# Fitting a minibinder to a Sphingobacterium DUF5675 protein

A histidine sat in one of the target's loops, in a site that also took in glycine-rich stretches and an arginine-bearing helix. The target was a DUF5675 domain-containing protein from Sphingobacterium, possibly just one domain of it, and its partner was a 63-residue minibinder.

Target sequence: MEIEVKRSRQGKNSTLSALYIDGEQVCYVLEDSVRDEKIKGSTAIPAGRYKLAFRHYGRMHGRYHRLFPDFHKGMIQLMDVPNFSYIYIHMGNNFSDTAGCLLVGQKVKYFKKQKEYEIRQSRKAYVALYKRLAAAMEKGEVFIKIHELSSWGNELSS

Starting binder: VDFSRFDFDTPEGAYDVFELLLARGDKRLLREVLRYLRRKYGDRFARKFRNFYGWYLRTFLDD

This is the structural model for those sequences.
């Protein structure tokens, strides 16, 4: 299985993307800004193709499992990300809710004065996506392909 | 507390600090962490870390 994240818009501190499974958009993704050189805690990961794996240990999984005991058995980690450690698919609403992770949501909110994107319904999007990805990861290898930011203007649904 | 032993630049390292802050329940310790981060990494990093902790509390403790 291969899922695709297509970067389409950049706010002041964030990168907005759409996530696709088999050509169907299933949610939005919010990341830190794309940069030529990493700024600690404030940089999106490089575009590329990454294997997904469970991380069954650590404090993040512990908190997610307490919140979702019925199905959450490990963080979904992007493996072998250059110069980054512990990059997860993650809940959150804005660029401050992560240190390079991929935040997922069902809705986009744009703050015109701040020139900043945020996402909403992150818990709903996360639970739905996690269950699909975890099921696929139990059956075989799952990869995520992150496509570099496009220059064509793309109007995203709110 | 020896803040140099923590990896503030990773999600797991940040979570380690969040759990220490919760275990201590001491607002003074949070101020000390933020002062350390401002000195070492600058104001933007420290502000982002504080916001990340705020999100952590709202997501896992105040839901």
């Amino acid at each position: 299985m291969e899922i695709e994240v297509k970067r389409s818009r950049q706010g002041k501190n964030s990168t907005l993307s759409a996530l696709y499974i088999d050509g169907e958009q299933v949610c939005y993704v919010l990341e830190d800004s794309v940069r030529d050189e990493k700024i600690k805690g404030s940089t999106a990961i490089p575009a590329g193709r990454y294997k997904l794996a469970f991380r069954h240990y650590g404090r993040m999984h512990g908190r997610y499992h307490r919140l979702f005991p019925d199905f959450h058995k490990g963080m979904i980690q992007l493996m072998d990300v250059p110069n980054f450690s512990y990059i997860y698919i993650h809940m959150g609403n804005n660029f401050s809710d992560t240190a390079g992770c991929l935040l997922v949501g069902q809705k986009v909110k744009y703050f015109k004065k701040q020139k900043e994107y945020e996402i909403r319904q992150s818990r709903k999007a996360y639970v739905a996506l996690y269950k699909r990805l975890a099921a696929a990861m139990e059956k075989g290898e799952v990869f995520i392909k992150i496509h570099e930011l496009s220059s064509w203007g793309n109007e995203l649904s709110s | 507390v020896d803040f140099s032993r923590f990896d503030f630049d990773t999600p797991e390292g940040a979570y380690d600090v969040f759990e220490l802050l919760l275990a201590r329940g001491d607002k003074r310790l949070l101020r000390e962490v933020l002062r350390y981060l401002r000195r070492k990494y600058g104001d933007r990093f420290a502000r982002k870390f504080r916001n990340f902790y705020g999100w952590y509390l709202r997501t896992f403790l105040d839901d």

Every structure and every effect on binding here was a computational prediction, and none was measured. Each mutant was made from, and compared with, the best design so far, called the working design.

## The binder's first helix and its surroundings

The first mutant combined E19D and F45H, and what they did, basically, was reduce predicted binding. One shortened an acid in the binder's first helix, and the other put a more polar ring in its third. Neither this mutant nor the starting design could be placed reliably on the target, so contacts offered no explanation. Both mutations were dropped.

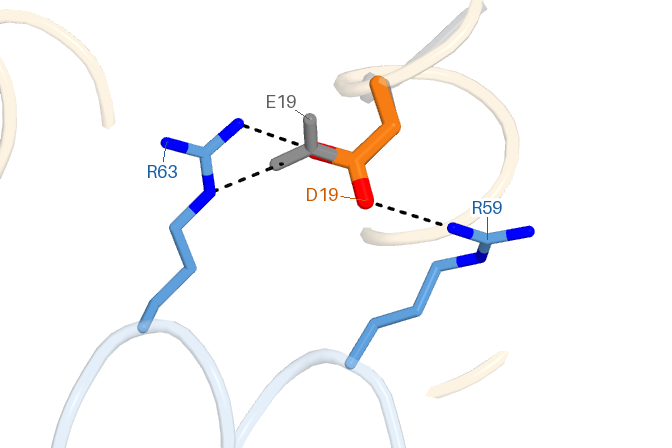
E19D beside target Arg59 and Arg63, with the old side chain gray, the new one orange and target residues blue. These views use one predicted model apiece and draw its polar contacts as dashes; the discussion ignores those that don't recur across predictions.

The effect of P11D on predicted binding was strongly positive. The binder now took up a well-defined position. Its Asp11, at the start of the first helix, hydrogen-bonded to target His90, Thr98 and the backbone of Ala99, and nestled against Met60, Thr98 and Cys101. Proline's side chain cannot form hydrogen bonds, so the small carboxylate probably supplied a missing anchor. This mutant became the working design.

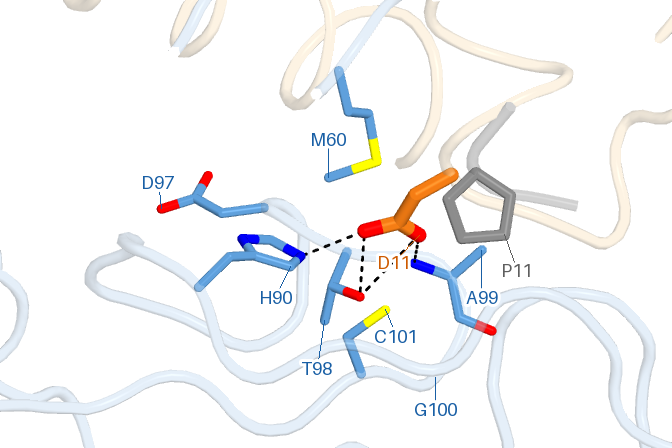
P11D among target Met60, His90, Thr98, Ala99 and Cys101.

The E12I and F60P mutant was predicted to be far less able to bind. Binder Glu12 had formed a salt bridge with target Arg55 and hydrogen bonds to Tyr88 and the backbone of Arg59 and Met60. Binder Phe60 had rested against target Arg63, Tyr64, Leu67 and Met91. With the acid and the ring gone, no reliable placement remained. Either loss could have been responsible, and neither mutation was kept.

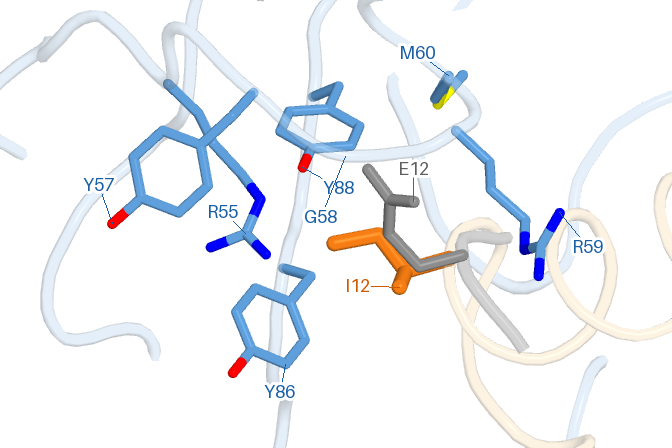
E12I near target Arg55, Arg59, Met60, Tyr86 and Tyr88.

## The target's lysine loop and the binder's tail

According to the structural model, D9E decreased binding. Asp9, in a binder loop, had paired with target Lys38, lain against Lys40 and hydrogen-bonded to the Gly41 backbone. Glutamate paired with Lys40 instead, giving up Lys38 and Gly41, while binder Tyr41 lost touch with that same Lys40. Because the charge was unchanged, side-chain length seemed to matter here. The working design retained Asp9.

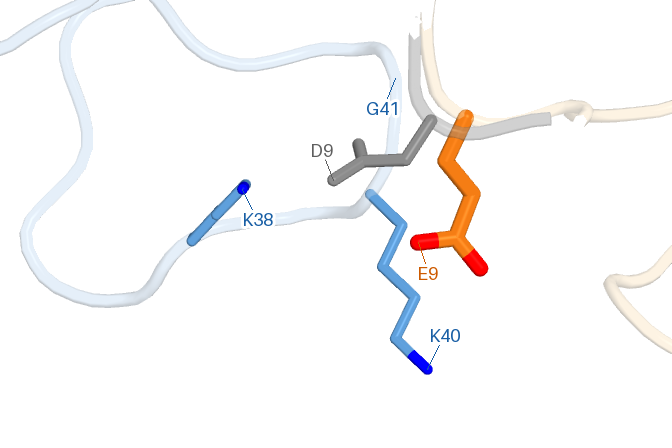
D9E beside target Lys38, Lys40 and Gly41.

Following D9N and F52Y, the binder was expected to bind far less tightly. Its neutral Asn9 still touched target Lys40 but lacked the Lys38 salt bridge and the Gly41 hydrogen bond. Binder Tyr52 covered target Ser96, Asp97 and Thr98 as phenylalanine had. That made the lost charge the likelier cause, although contacts also shifted elsewhere. The pair was discarded.

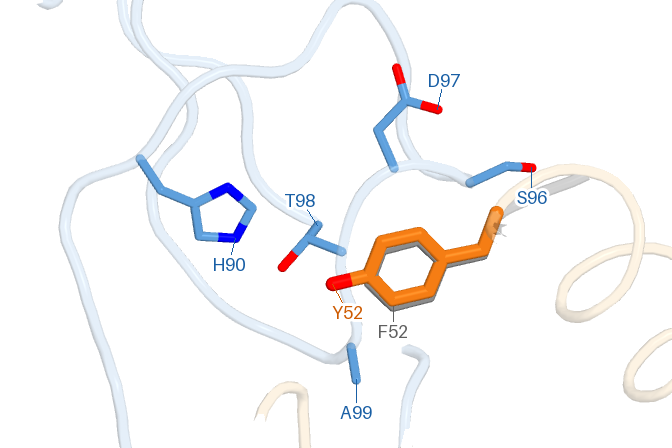
F52Y beside target Ser96, Asp97 and Thr98.

Versus the working design, Y41F with F60Y bound far worse in the model. Binder residue 41 met target Lys40 with or without its hydroxyl. In the binder's tail, however, Tyr60 kept only target Arg63 and lost Tyr64, Leu67 and Met91, suggesting that this largely hydrophobic patch accommodated a hydroxyl poorly. Binder Glu19 also lost its salt bridge to target Arg63. Neither mutation went forward.

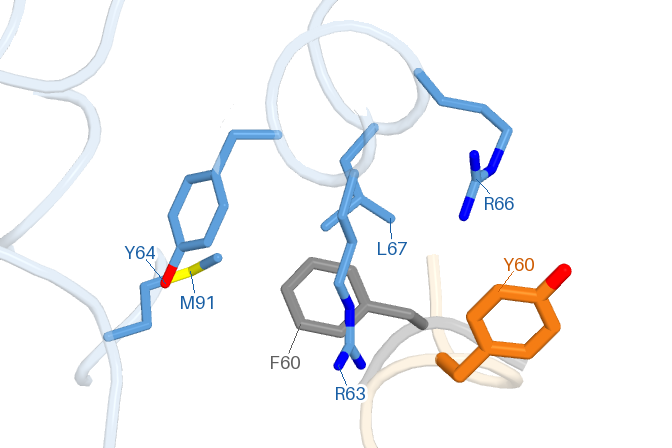
F60Y near target Arg63, Tyr64, Leu67 and Met91.

What D9E and L61G did together was leave predicted binding about as it was. Binder Glu9 again traded target Lys38 and Gly41 for a salt bridge to Lys40. Binder Leu61 had only grazed target Arg63, and glycine made no lasting contact. The backbone of binder Phe60 gained a hydrogen bond to that arginine, so a more flexible tail may have offset the cost of D9E. The working design stood.

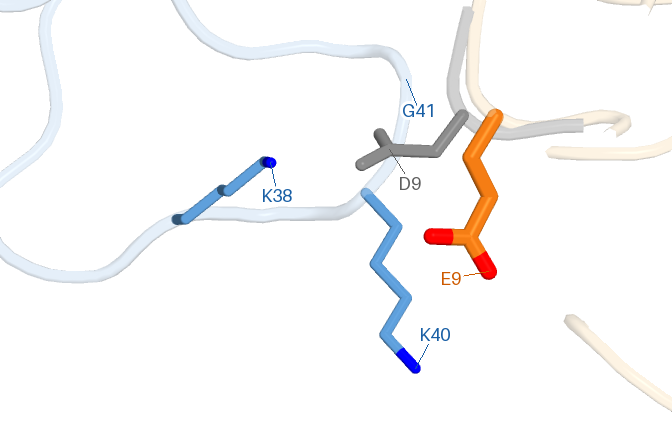
D9E with target Lys38, Lys40 and Gly41.

The computed effect of D9W with F60Y was strongly negative. Binder Trp9 leaned on target Lys40 but did not replace the acid's bonds to Lys38 and Gly41, and binder Tyr41 and Phe45 both came away from that Lys40. Binder Tyr60 again reached only target Arg63. With separate regions disturbed at once, the cost could not be divided between the mutations, and both were set aside.

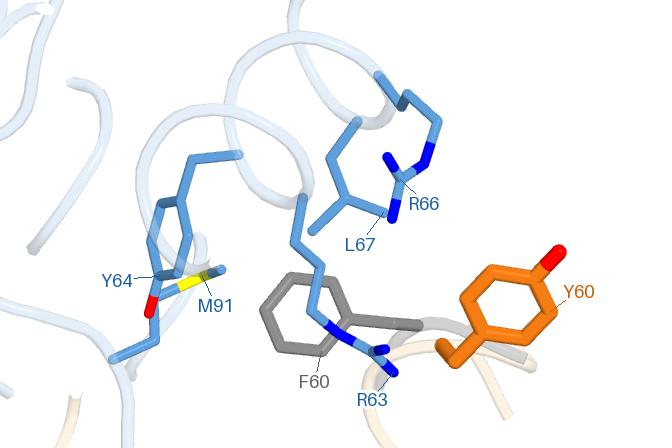
F60Y with target Arg63, Tyr64, Arg66, Leu67 and Met91.

## The target's histidine pocket and arginine helix

The D11N and Y15F mutant was predicted to be less able to bind. Binder Asn11 preserved the hydrogen bonds to target Thr98 and the Ala99 backbone but lost the one to His90, perhaps because a neutral amide partnered the histidine less well than a carboxylate. Binder Phe15 kept tyrosine's contacts with target Arg59 and Met60 and added Arg63. The pair was not adopted.

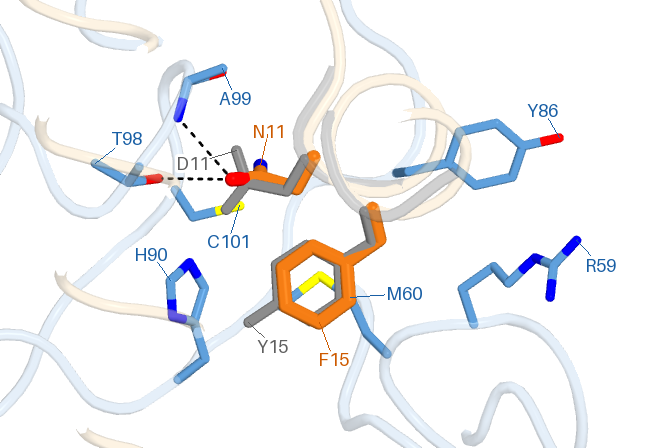
D11N and Y15F near target Arg59, Met60, His90, Thr98 and Ala99.

According to the structural model, E19M greatly decreased binding. Binder Glu19 had lain along target Arg59 and formed a salt bridge with Arg63. With methionine, which is similarly long but uncharged, the binder no longer had a dependable position. This single mutation suggested that the target's arginines needed a negative charge opposite them, and Glu19 stayed.

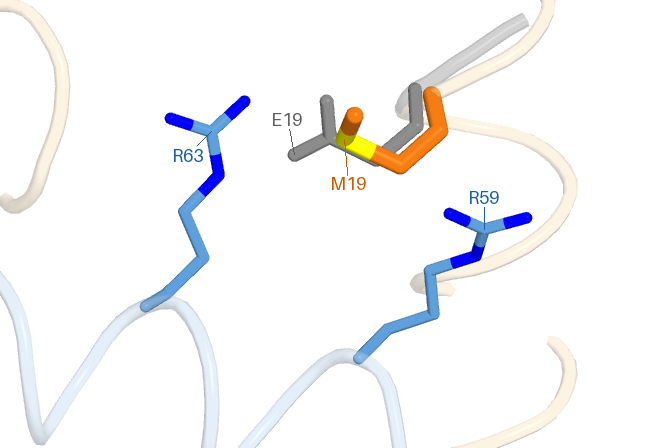
E19M beside target Arg59 and Arg63.

Following T10N and F52Y, the binder was expected to bind about as tightly as the working design. Its Thr10 had sat against target Ser85 and Tyr86, whereas asparagine merely brushed them and Ala99. Binder Tyr52 again kept the contacts of phenylalanine, and binder Asp16 picked up target Arg59. Both mutations seemed tolerated, which pointed further toward D9N as the trouble in the earlier F52Y mutant. Neither was carried forward.

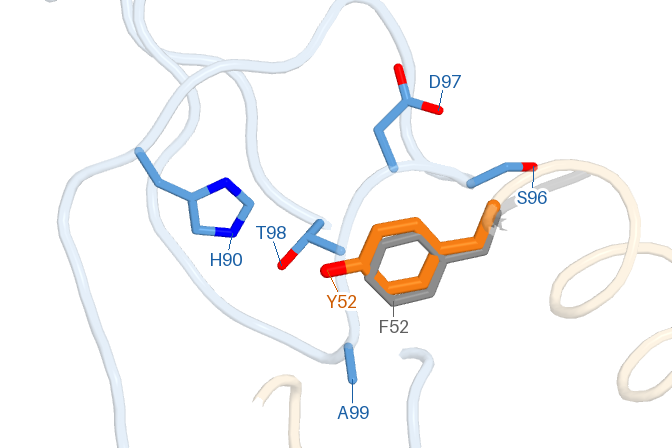
F52Y with target His90, Ser96, Asp97, Thr98 and Ala99.

Versus the working design, D11W with W55A was modelled to bind far worse. No reliable placement survived. Tryptophan was probably too bulky for the space binder Asp11 had occupied beside target His90. Meanwhile, alanine removed the broad ring that binder Trp55 had laid over target Met91, Gly92 and Asp97. Either change might have been enough, and both were rejected.

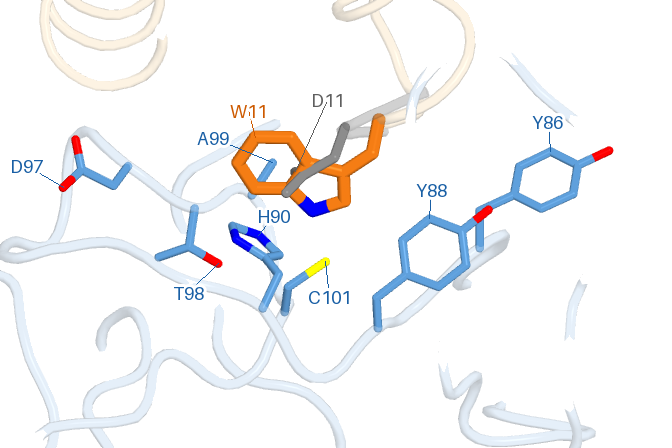
D11W among target Tyr86, Tyr88, His90, Thr98 and Cys101.

What Y15F and K27R did, basically, was boost predicted binding. Without its hydroxyl, the ring at binder position 15 again reached target Arg63 as well as Arg59 and Met60. Methionine and the hydrocarbon stems of arginines make reasonable neighbours for a nonpolar ring. Binder residue 27 had no lasting target contact before or after, so Y15F was the more plausible contributor, though it was never tested alone. Both mutations entered the working design.

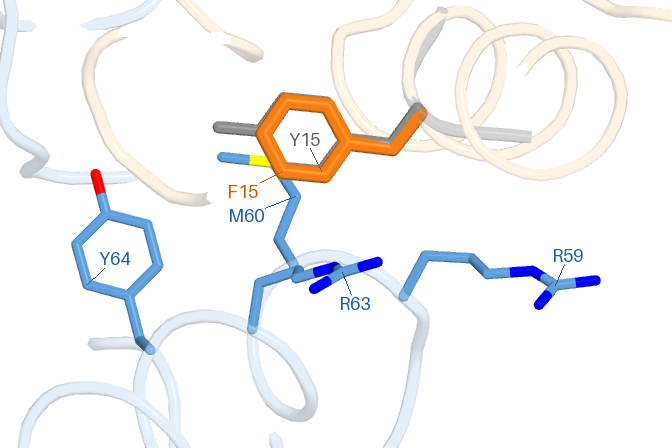
Y15F beside target Arg59, Met60, Arg63 and Tyr64.

The predicted effect of E19D with L22R was positive. Binder Asp19 kept the salt bridge to target Arg63 and also paired with Arg59, and binder Phe60 gained contact with target Met91. Binder Arg22, replacing a leucine that had skimmed target Arg63, brought a like charge close to it, which offered no obvious benefit. The shorter acid may have fitted the arginines better, but it was not isolated, and it had fared worse alongside F45H before binder Asp11 was present. Both mutations were carried forward.

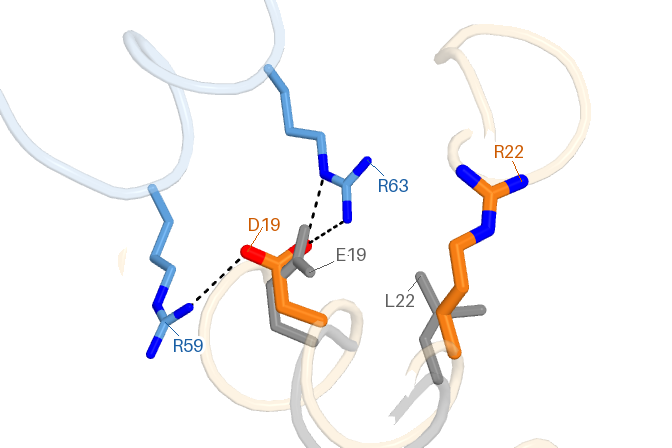
E19D and L22R near target Arg59 and Arg63.

## The target's loop around Ser96 and Thr98

The N51R mutant was predicted to be about as able to bind as the working design. Asn51, in the binder's third helix, had lightly touched target Ser96 and Asp97. Arginine settled against Ser96 but formed no salt bridge with Asp97, a reminder that a nearby opposite charge does not guarantee pairing. The mutation was not kept.

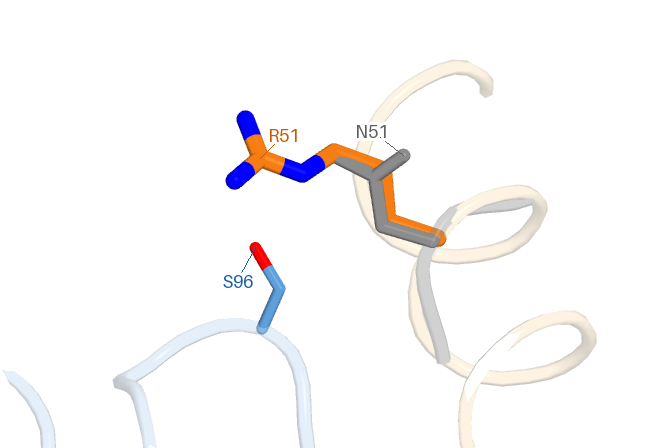
N51R beside target Ser96.

According to the structural model, D9W with K48S sharply decreased binding. Binder Lys48 had formed a salt bridge with target Asp32 and hydrogen bonds to the backbone of Gly41, Phe95 and Thr98. Serine, short and uncharged, only grazed target Phe95 and Ser96. Binder Trp9 again forfeited the acid's bonds, and binder Tyr41 and Phe45 lost target Lys40. Both mutations plausibly contributed, and both were dropped.

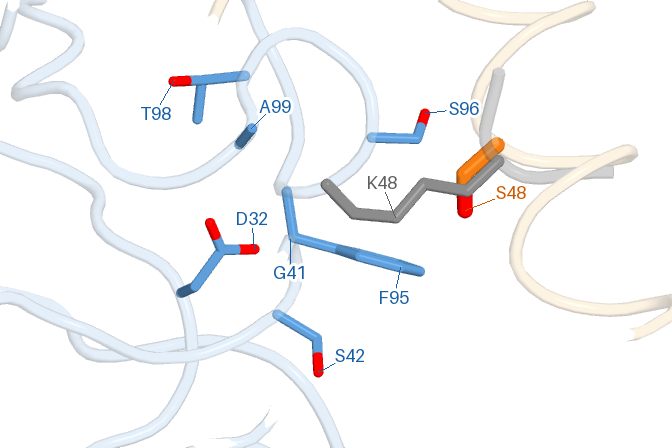
K48S among target Asp32, Gly41, Phe95, Ser96 and Thr98.

Following D11E and L61V, the binder was expected to bind far less tightly. Its Glu11 still hydrogen-bonded to target His90, Thr98 and Ala99 but left Met60. Binder Asp9 lost target Gly41, and binder Phe52 lost target Ser96 and Thr98, as though the longer acid had nudged the surfaces apart. Binder Leu61 had by now been touching target Leu67 and bonding through its backbone to Arg63, and valine did neither, so the cause remained ambiguous. The working design was unchanged.

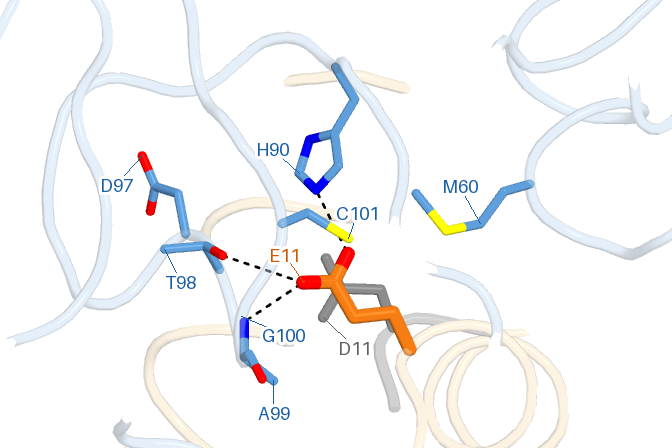
D11E among target Met60, His90, Thr98, Ala99 and Cys101.

## The whole interface

The best design overall carried P11D, Y15F, E19D, L22R and K27R. It had a confidently modelled interface and was predicted to bind far better than the start.

Final binder: VDFSRFDFDTDEGAFDVFDLLRARGDRRLLREVLRYLRRKYGDRFARKFRNFYGWYLRTFLDD

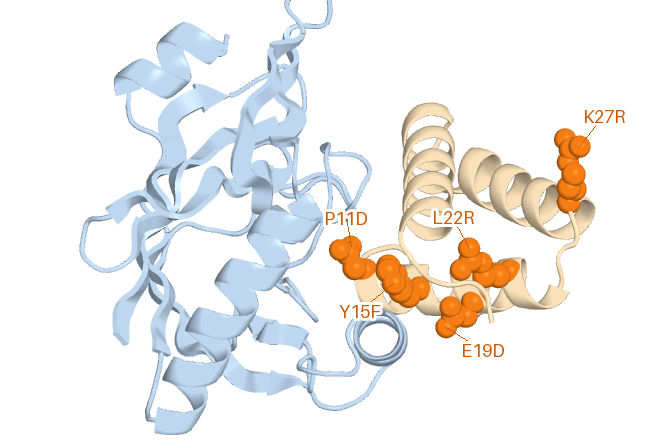
The final complex, with the target pale blue, the binder pale orange and side chains that differ from the start as orange spheres.

The predictions favored, above all, aspartate at binder position 11, facing target His90 and Thr98. They also favored acids opposite the target's basic residues: binder Asp9 for target Lys38, Glu12 for Arg55, and an acid at 19, aspartate in the best design, for Arg59 and Arg63. Binder Lys48 supplied the reverse pairing with target Asp32, although positions 12 and 48 were only changed in paired mutations.

Around these charges, the predictions favored aromatic packing: binder Phe15 against target Met60 and the arginines, binder Phe60 on the target's Tyr64, Leu67 and Met91 patch, and binder Trp55 plus phenylalanine or tyrosine at 52 along the target loop from Met91 to Thr98. Binder positions 10 and 51 appeared more forgiving. The changes to avoid, on this computed evidence, were neutralizing the interface acids, enlarging the side chains at 9 or 11, trimming Lys48 or Trp55, and replacing Phe60, even with tyrosine.